The target is a universal stress protein from Cyanobacteriota.

Target sequence: MINKILVAVDRSEKNKSVLDSALSLAKATDSTLMFLHVLSENESGYPILPNYAYYPVVDDRDFEIYRKQLAEYKKLGLDLLQNLTRKASEAGVSVEYSQLTGNPGRTICELADTWGADLIIVGSRGLKGLKEMFLGSVSNYITHHTPCSILIVRTGVDIEQ

Starting minibinder sequence: SPASAELEVESSDRSFEDFSPEAREFAREIAEEAREVVEELPGGEEVLEHGLVHPSGIRIRLRMRGIKNPTPDMFARYSQKSRELLELLLQ

Modelled complex:
Amino acid sequence: MINKILVAVDRSEKNKSVLDSALSLAKATDSTLMFLHVLSENESGYPILPNYAYYPVVDDRDFEIYRKQLAEYKKLGLDLLQNLTRKASEAGVSVEYSQLTGNPGRTICELADTWGADLIIVGSRGLKGLKEMFLGSVSNYITHHTPCSILIVRTGVDIEQ
Amino acid sequence: SPASAELEVESSDRSFEDFSPEAREFAREIAEEAREVVEELPGGEEVLEHGLVHPSGIRIRLRMRGIKNPTPDMFARYSQKSRELLELLLQ
């Protein structure tokens, strides 16, 4: 029985199909959703600290720029979560959200286990035939380590013929 | 920034003071427990944020700042506490 659905999202523009699938299932099963964004150094948009090997003098302005960019990255992720949460609530679904730092695949599986998720919903990160296993690295990790069922949603990218 | 924790409870049609004394006291207990946890994990710059939004218009948000290595187990615990608080707020 599905009662708790964990929905992993990132800052990609492809969250609409993941959201639509999550809402449809939550309504059909009368389930609670949790949207999760994992803050990861490997996510596109995460700021990069300057490489000191080529710039031996680093001043307070460089660290302040990095800190400001990191704060903006975190804020944009929270804005995403709050927007998805608002949409789910407006659709009549009980919803939670969380933002965590860590390795995305591992963190998603650990939260699913400790929170008691019955289903994990993730995006596919675009399927391109067979050349790279159909899945992004995070989604692929989850299929091998998940404590519960997983639904992989095609995220707005057509499968090339 | 300094270690801190705060819990916000909002409603579209009621102020916090309009909720039962039991609900208000439980909210204070959640916030105090979160502050104790944050004080045990000083020296970090991470923010843990968890929110719950109910179709009735009730919103619960827990924010913990200045902590080190927040874990999925912490989020799961505060999700449970937020849901218990929600039950009290819905009466």
């Amino acid at each position: 029985m599905i009662n708790k659905i964990l929905v992993a999202v990132d800052r990609s523009e492809k969250n609409k199909s993941v959201l639509d699938s999550a809402l449809s299932l939550a309504k059909a099963t009368d389930s609670t959703l949790m949207f999760l964004h994992v803050l990861s150094e490997n996510e596109s948009g995460y700021p990069i600290l300057p490489n000191y090997a080529y710039y031996p003098v680093v001043d307070d302005r460089d660290f302040e720029i990095y800190r400001k960019q990191l704060a903006e990255y975190k804020k944009l992720g929270l804005d995403l979560l709050q927007n998805l949460t608002r949409k789910a609530s407006e659709a009549g679904v009980s919803v939670e959200y969380s933002q965590l730092t860590g390795n995305p695949g591992r963190t998603i599986c650990e939260l699913a286990d400790t929170w008691g998720a019955d289903l994990i919903i993730v995006g596919s990160r675009g399927l391109k035939g067979l050349k790279e296993m159909f899945l992004g690295s995070v989604s692929n990790y989850i299929t091998h380590h998940t404590p519960c069922s997983i639904l992989i949603v095609r995220t707005g990218v057509d499968i090339e013929q | 920034s300094p270690a801190s924790a705060e819990l916000e409870v909002e409603s579209s049609d009621r102020s916090f003071e309009d909720f039962s004394p039991e609900a208000r006291e439980f909210a204070r207990e959640i916030a105090e427990e979160a502050r104790e946890v944050v004080e045990e994990l000083p020296g970090g710059e991470e923010v843990l944020e968890h929110g719950l939004v109910h179709p009735s218009g009730i919103r619960i948000r827990l924010r913990m700042r200045g902590i080190k290595n927040p874990t999925p187990d912490m989020f799961a615990r505060y999700s449970q506490k937020s849901r218990e608080l929600l039950e009290l707020l819905l009466q």

Every structure and binding effect described here was computed, not measured.

## Design 1: S79A

The starting binder is the first template. Its Ser79, in helix 2, hydrogen-bonds to the target's Glu96 and Trp115. What happens when S79A removes the hydroxyl?

Prediction: Binding is much weaker. Ala79 only grazes the target's Met34, Glu96 and Trp115, and binder Ala76 loses its contact with Trp115. The hydroxyl probably anchors this part of the helix.

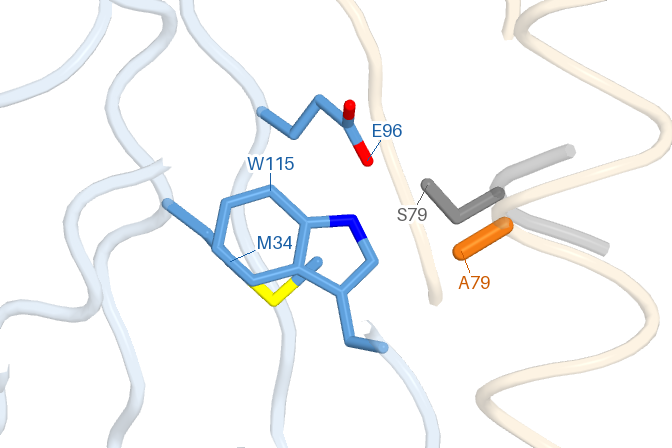
S79A, with the old side chain in gray, the new one in orange, and target residues Met34, Glu96 and Trp115 in blue. Dashes in these pictures mark polar contacts in a single prediction; the discussion ignores those that don't recur across predictions.

## Design 2: L52W and R83K

Binder Leu52, in strand 2, rests against target Glu96. Binder Arg83, in helix 2, forms a salt bridge with that glutamate and hydrogen-bonds to target Thr32 and Ser94. How do tryptophan and lysine compare?

Prediction: The pair binds more weakly. Trp52 lies against target Thr32 and Glu96, but Lys83 makes no lasting contact, and binder Ala76 loses target Trp115. Lysine may be unable to reproduce arginine's branching hydrogen bonds, though either mutation could be responsible.

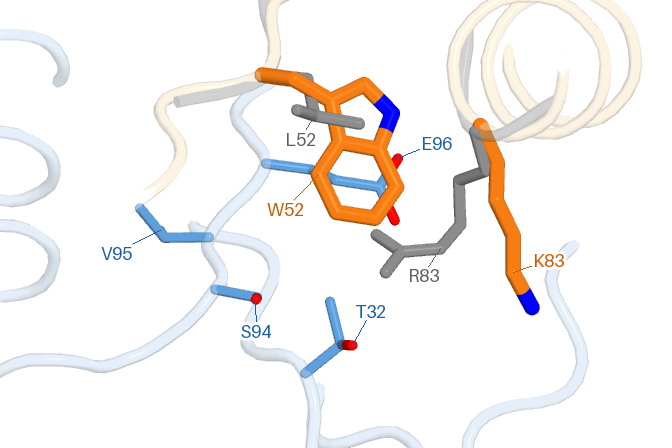
L52W and R83K beside target Thr32, Ser94, Val95 and Glu96.

## Design 3: H50L

His50, in the binder's strand 2, hydrogen-bonds to target Glu96. What does a nonpolar leucine do here?

Prediction: Binding becomes far weaker, and the binder cannot be placed reliably on the target. Leucine has neither a ring nor a side-chain donor, which likely makes it a poor partner for the glutamate.

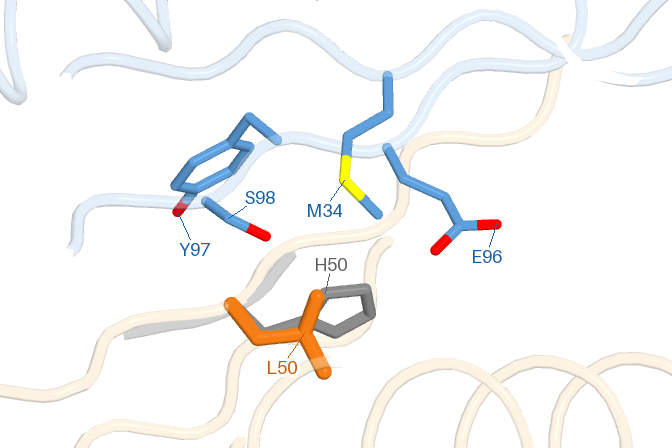
H50L with target Met34, Glu96, Tyr97 and Ser98.

## Design 4: E49N

Binder Glu49, in strand 2, lies against target Leu78 and Tyr97, hydrogen-bonds to that tyrosine, and pairs its backbone with target Gln99. How does the shorter, neutral asparagine fare?

Prediction: Much weaker binding follows, with no dependable bound structure. The lost charge or reach may matter, but there are no new contacts to check this against.

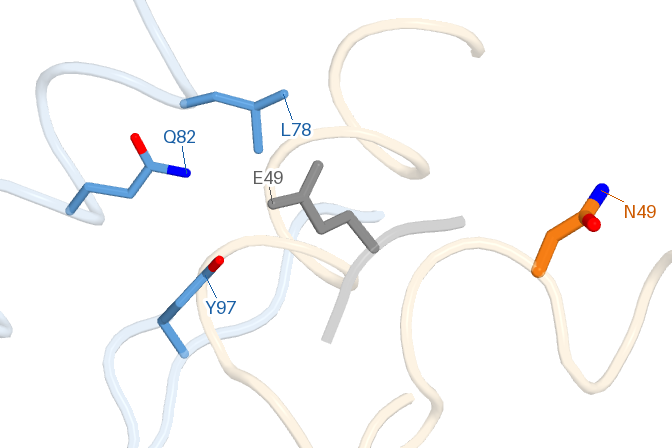
E49N laid onto the template's pose, near target Leu78, Gln82 and Tyr97.

## Design 5: E49W and P55V

Tryptophan replaces binder Glu49 beside target Leu78 and Tyr97. Valine replaces Pro55, a binder loop residue touching target Gly92 and Val93. What is their combined effect?

Prediction: This design binds far more weakly, and its placement is uncertain. Tryptophan might crowd the paired strands, or losing proline might loosen the loop.

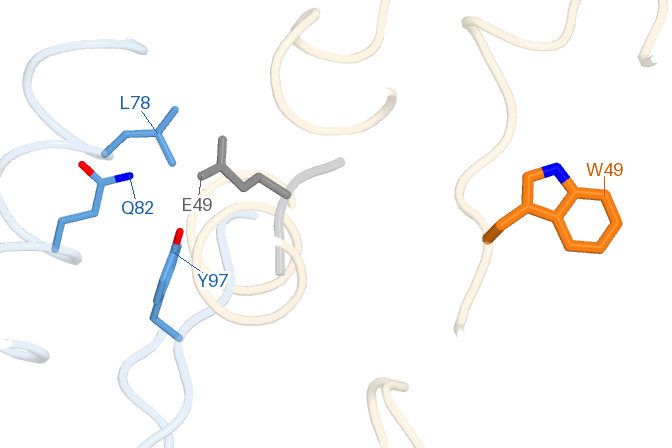
E49W overlaid on the template's pose, with target Leu78, Gln82 and Tyr97.

## Design 6: E45V and H50F

Glu45, in a binder loop, only brushes target Lys74, while binder His50 hydrogen-bonds to target Glu96. What if both become nonpolar?

Prediction: Binding is weaker. Val45 meets target Arg67, and Phe50 rests on Glu96 without a hydrogen bond. Binder Glu49 loses its backbone bond to target Gln99, and binder Ala76 loses target Trp115. The drop is milder than with H50L, suggesting that a ring helps at position 50, although E45V clouds the comparison.

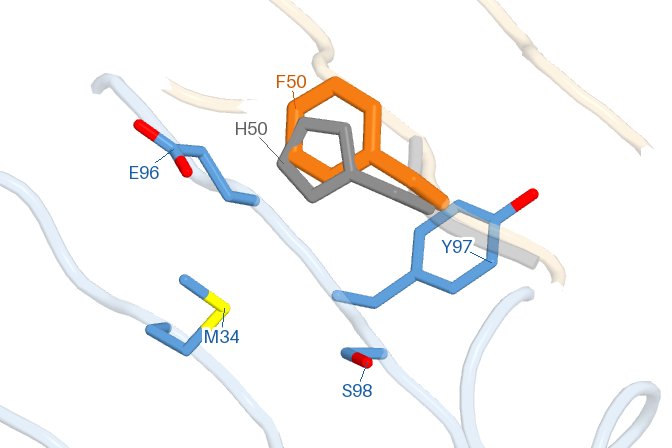
H50F among target Met34, Glu96, Tyr97 and Ser98.

## Design 7: H50L and V53T

Binder Val53, in strand 2, sits against target Thr85 and Ser89 and shares a backbone hydrogen bond with target Val95. What happens when it becomes threonine while leucine replaces His50, the partner of target Glu96?

Prediction: The result is much weaker binding, without a trustworthy pose. H50L alone already does this, so little can be said about threonine.

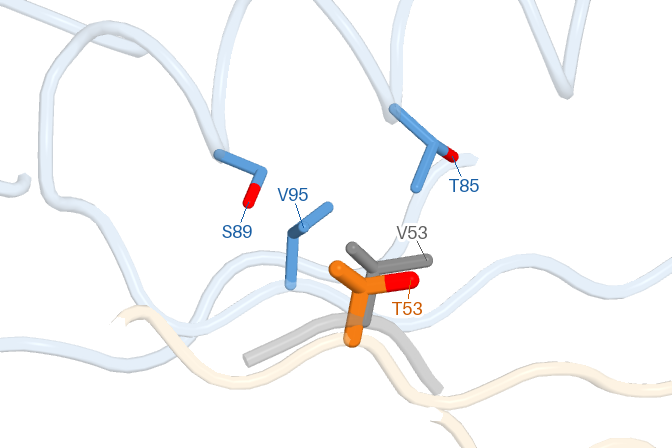
V53T next to target Thr85, Ser89 and Val95.

## Design 8: A76Y and S79W

In the binder's helix 2, Ala76 touches target Thr114 and Trp115, and Ser79 hydrogen-bonds to target Glu96 and Trp115. How do aromatic side chains do in their place?

Prediction: They leave binding far weaker, and no convincing complex emerges. The large rings probably lack room where the helix approaches the target, and the serine hydroxyl is gone too.

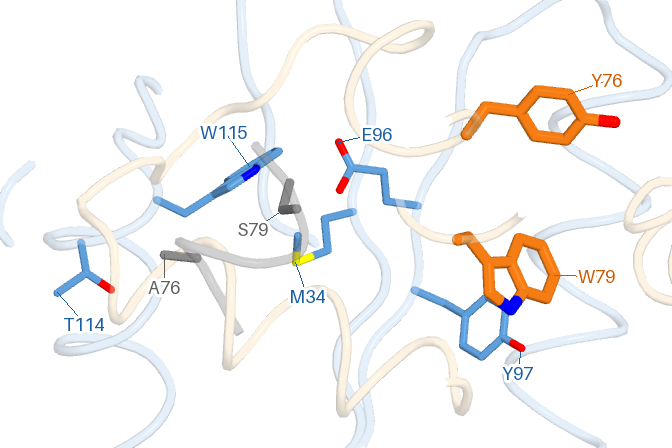
A76Y and S79W laid onto the template's pose, with target Met34, Glu96, Tyr97, Thr114 and Trp115.

## Design 9: G51I

Gly51, in the binder's strand 2, makes a backbone hydrogen bond with target Tyr97. What does adding a side chain do?

Prediction: Binding is much weaker with isoleucine, and the binder finds no clear position. A branched side chain plausibly keeps the strands from coming close enough to pair.

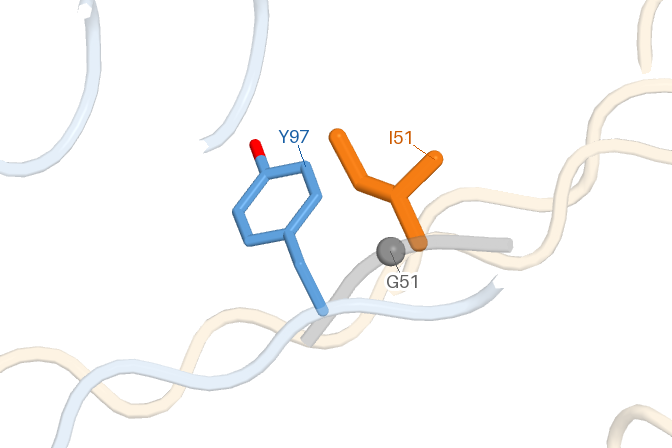
G51I beside target Tyr97.

## Design 10: V53F and F75Y

Binder Val53 contacts Thr85 and Ser89 on a target helix. Phe75, in the binder's helix 2, lies across target Ser98, Gln99 and Leu100. What comes of adding a ring to one and a hydroxyl to the other?

Prediction: Together they give far weaker binding and no reliable pose. Burying tyrosine's hydroxyl without a partner could be costly, but this design cannot separate the mutations.

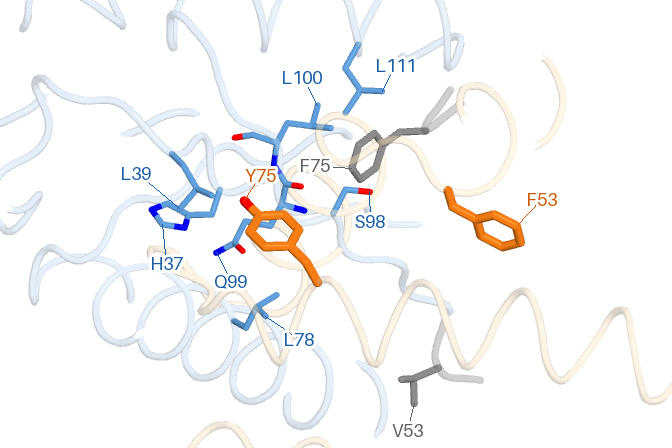
F75Y and V53F overlaid on the template's pose, with target residues including Ser98, Gln99 and Leu100.

## Design 11: H50W and P72K

Binder His50 hydrogen-bonds to target Glu96, and Pro72, in the binder's helix 2, nestles against target Glu110 and Leu111. How do tryptophan and lysine perform?

Prediction: Binding comes out much weaker. Yet Trp50 keeps the hydrogen bond and leans on Glu96, while Lys72 retains proline's neighbors and adds packing and a backbone hydrogen bond with target Thr114. Binder Ala76 does lose target Trp115, but the contacts don't readily explain so large a drop.

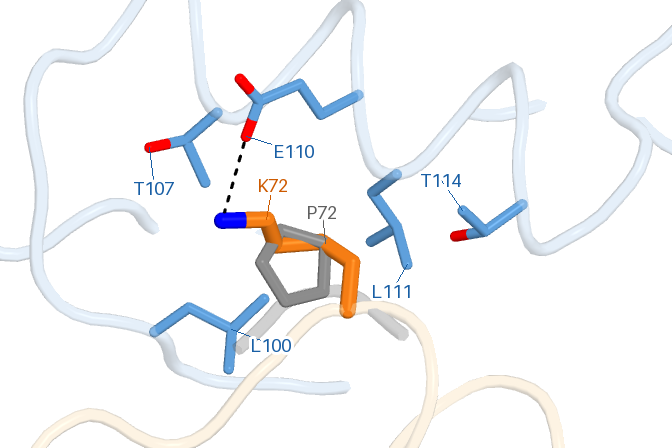
P72K with target Leu100, Thr107, Glu110, Leu111 and Thr114.

## Design 12: H50Y

Here tyrosine replaces binder His50, the strand 2 residue that hydrogen-bonds to target Glu96. Which way does binding move?

Prediction: Binding is stronger, and this design becomes the template. Tyr50 both hydrogen-bonds to Glu96 and packs against it. A ring carrying a donor seems to suit this spot. Tryptophan offers those features too, so its bulk or the accompanying P72K may account for Design 11.

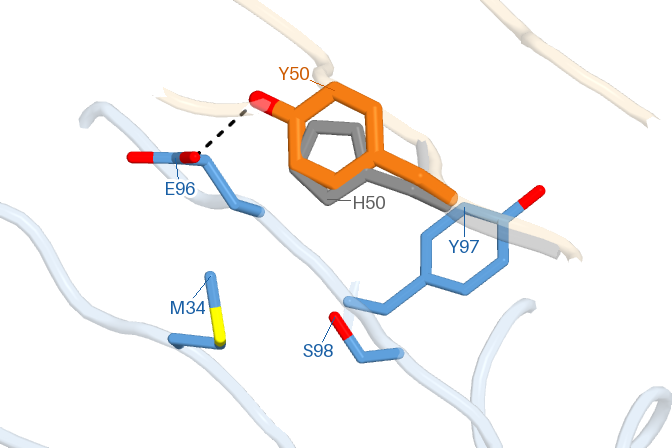
H50Y alongside target Met34, Glu96, Tyr97 and Ser98.

## Design 13: G51V and S79N

In the template, now carrying Tyr50, Gly51 pairs with the backbone of target Tyr97, and Ser79 hydrogen-bonds to target Glu96 and Trp115. What do valine and asparagine change?

Prediction: The design binds far more weakly, with no well-defined complex. Both positions may need small residues, as earlier variants suggest, though neither mutation is isolated here.

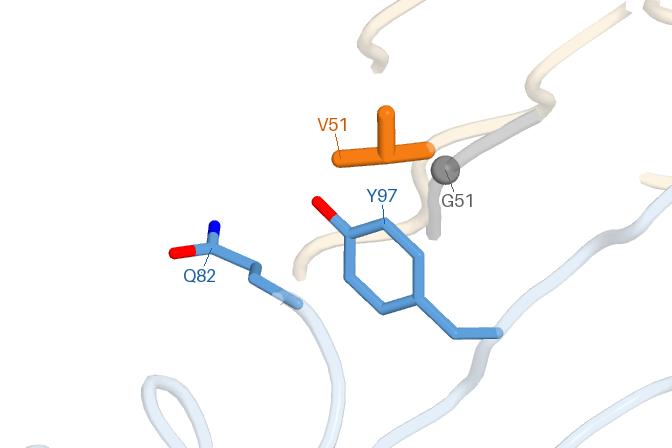
G51V laid onto the template's pose, near target Gln82 and Tyr97.

## Design 14: R61A and F75I

Arg61, in the binder's strand 3, makes only glancing contact with target Tyr97, while binder Phe75 rests on target Ser98 and Leu100. What happens when both shrink?

Prediction: Binding is much weaker, and the pose is unresolved. Both designs that alter Phe75 fare badly, hinting that its plain, flat ring matters, but R61A may contribute.

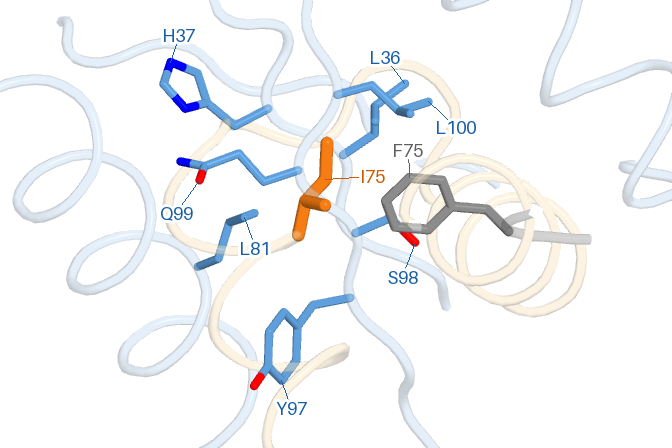
F75I overlaid on the template's pose, with target residues including Tyr97, Ser98, Gln99 and Leu100.

## Design 15: E49D and V53F

The template's Glu49 touches target Leu78 and Tyr97 and hydrogen-bonds to target Gln82 and Tyr97. Its Val53 meets target Thr85 and Ser89 and pairs with the backbone of target Val95. How does a shorter acid combine with a larger hydrophobic residue?

Prediction: The pair makes binding stronger, and both mutations are kept. Asp49 gives up the Gln82 and Tyr97 contacts but stays against Leu78 and restores the backbone bond to target Gln99. Phe53 keeps its backbone bond and spreads over target Thr85, Arg86 and Tyr97. Binder Glu46 also regains a hydrogen bond to target Thr101.

Broader packing and better strand pairing may both contribute. Since V53F is tolerated here, F75Y looks the likelier problem in Design 10, although the surrounding sequence differs.

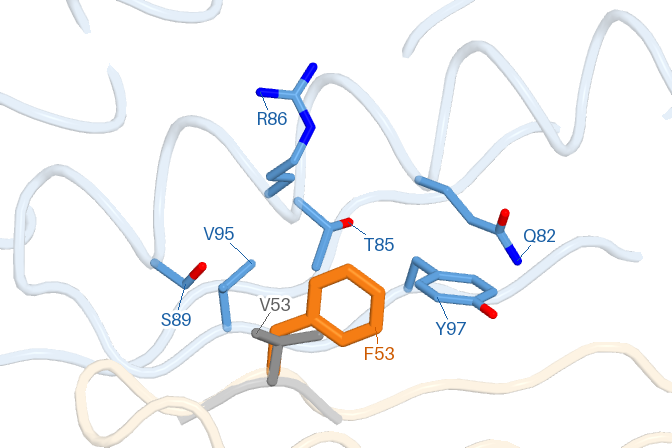
V53F with target Gln82, Thr85, Arg86, Ser89, Val95 and Tyr97.

## What the predictions favor

Design 15 ranks best overall. It carries E49D, H50Y and V53F, and its predicted binding is much stronger than the starting binder's.

Final sequence: SPASAELEVESSDRSFEDFSPEAREFAREIAEEAREVVEELPGGEEVLDYGLFHPSGIRIRLRMRGIKNPTPDMFARYSQKSRELLELLLQ

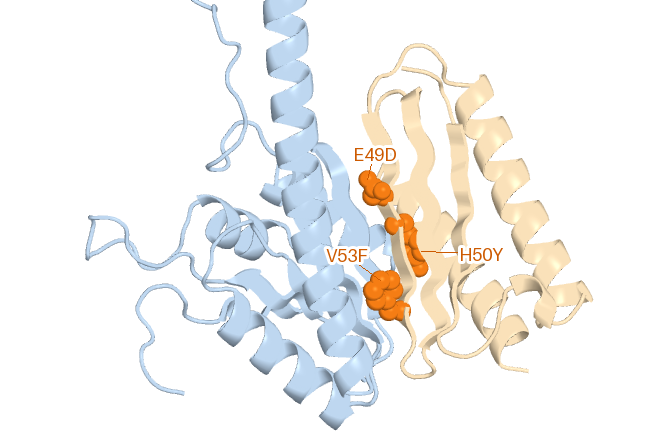
The final complex, with the target in pale blue, the binder in pale orange, and side chains that differ from the start as orange spheres.

The predictions favor a binder strand that pairs through positions 49, 51 and 53 with the backbone of target Gln99, Tyr97 and Val95. The best combination has a short acid at 49, glycine at 51 and phenylalanine at 53. At one end, binder Glu46 forms a salt bridge with target Lys74, and at the other, binder Pro55 rests on the target loop from Gly92 to Ser94.

Target Glu96 is the polar hub. The favored binder surrounds it with an aromatic donor at 50, a small hydroxyl at 79, an arginine salt bridge from 83 and leucine packing from 52. Along helix 2, binder Phe75 covers target Ser98 to Leu100, while the compact Pro72 and Ala76 fit against the target helix bearing Leu111 and Trp115.

The clearest things to avoid in the binder are asparagine at 49, leucine at 50, a branched side chain at 51 and loss of the hydroxyl at 79. Paired mutations also argue, less firmly, against large rings at 76 and 79 and against replacing Pro72, Phe75 or Arg83.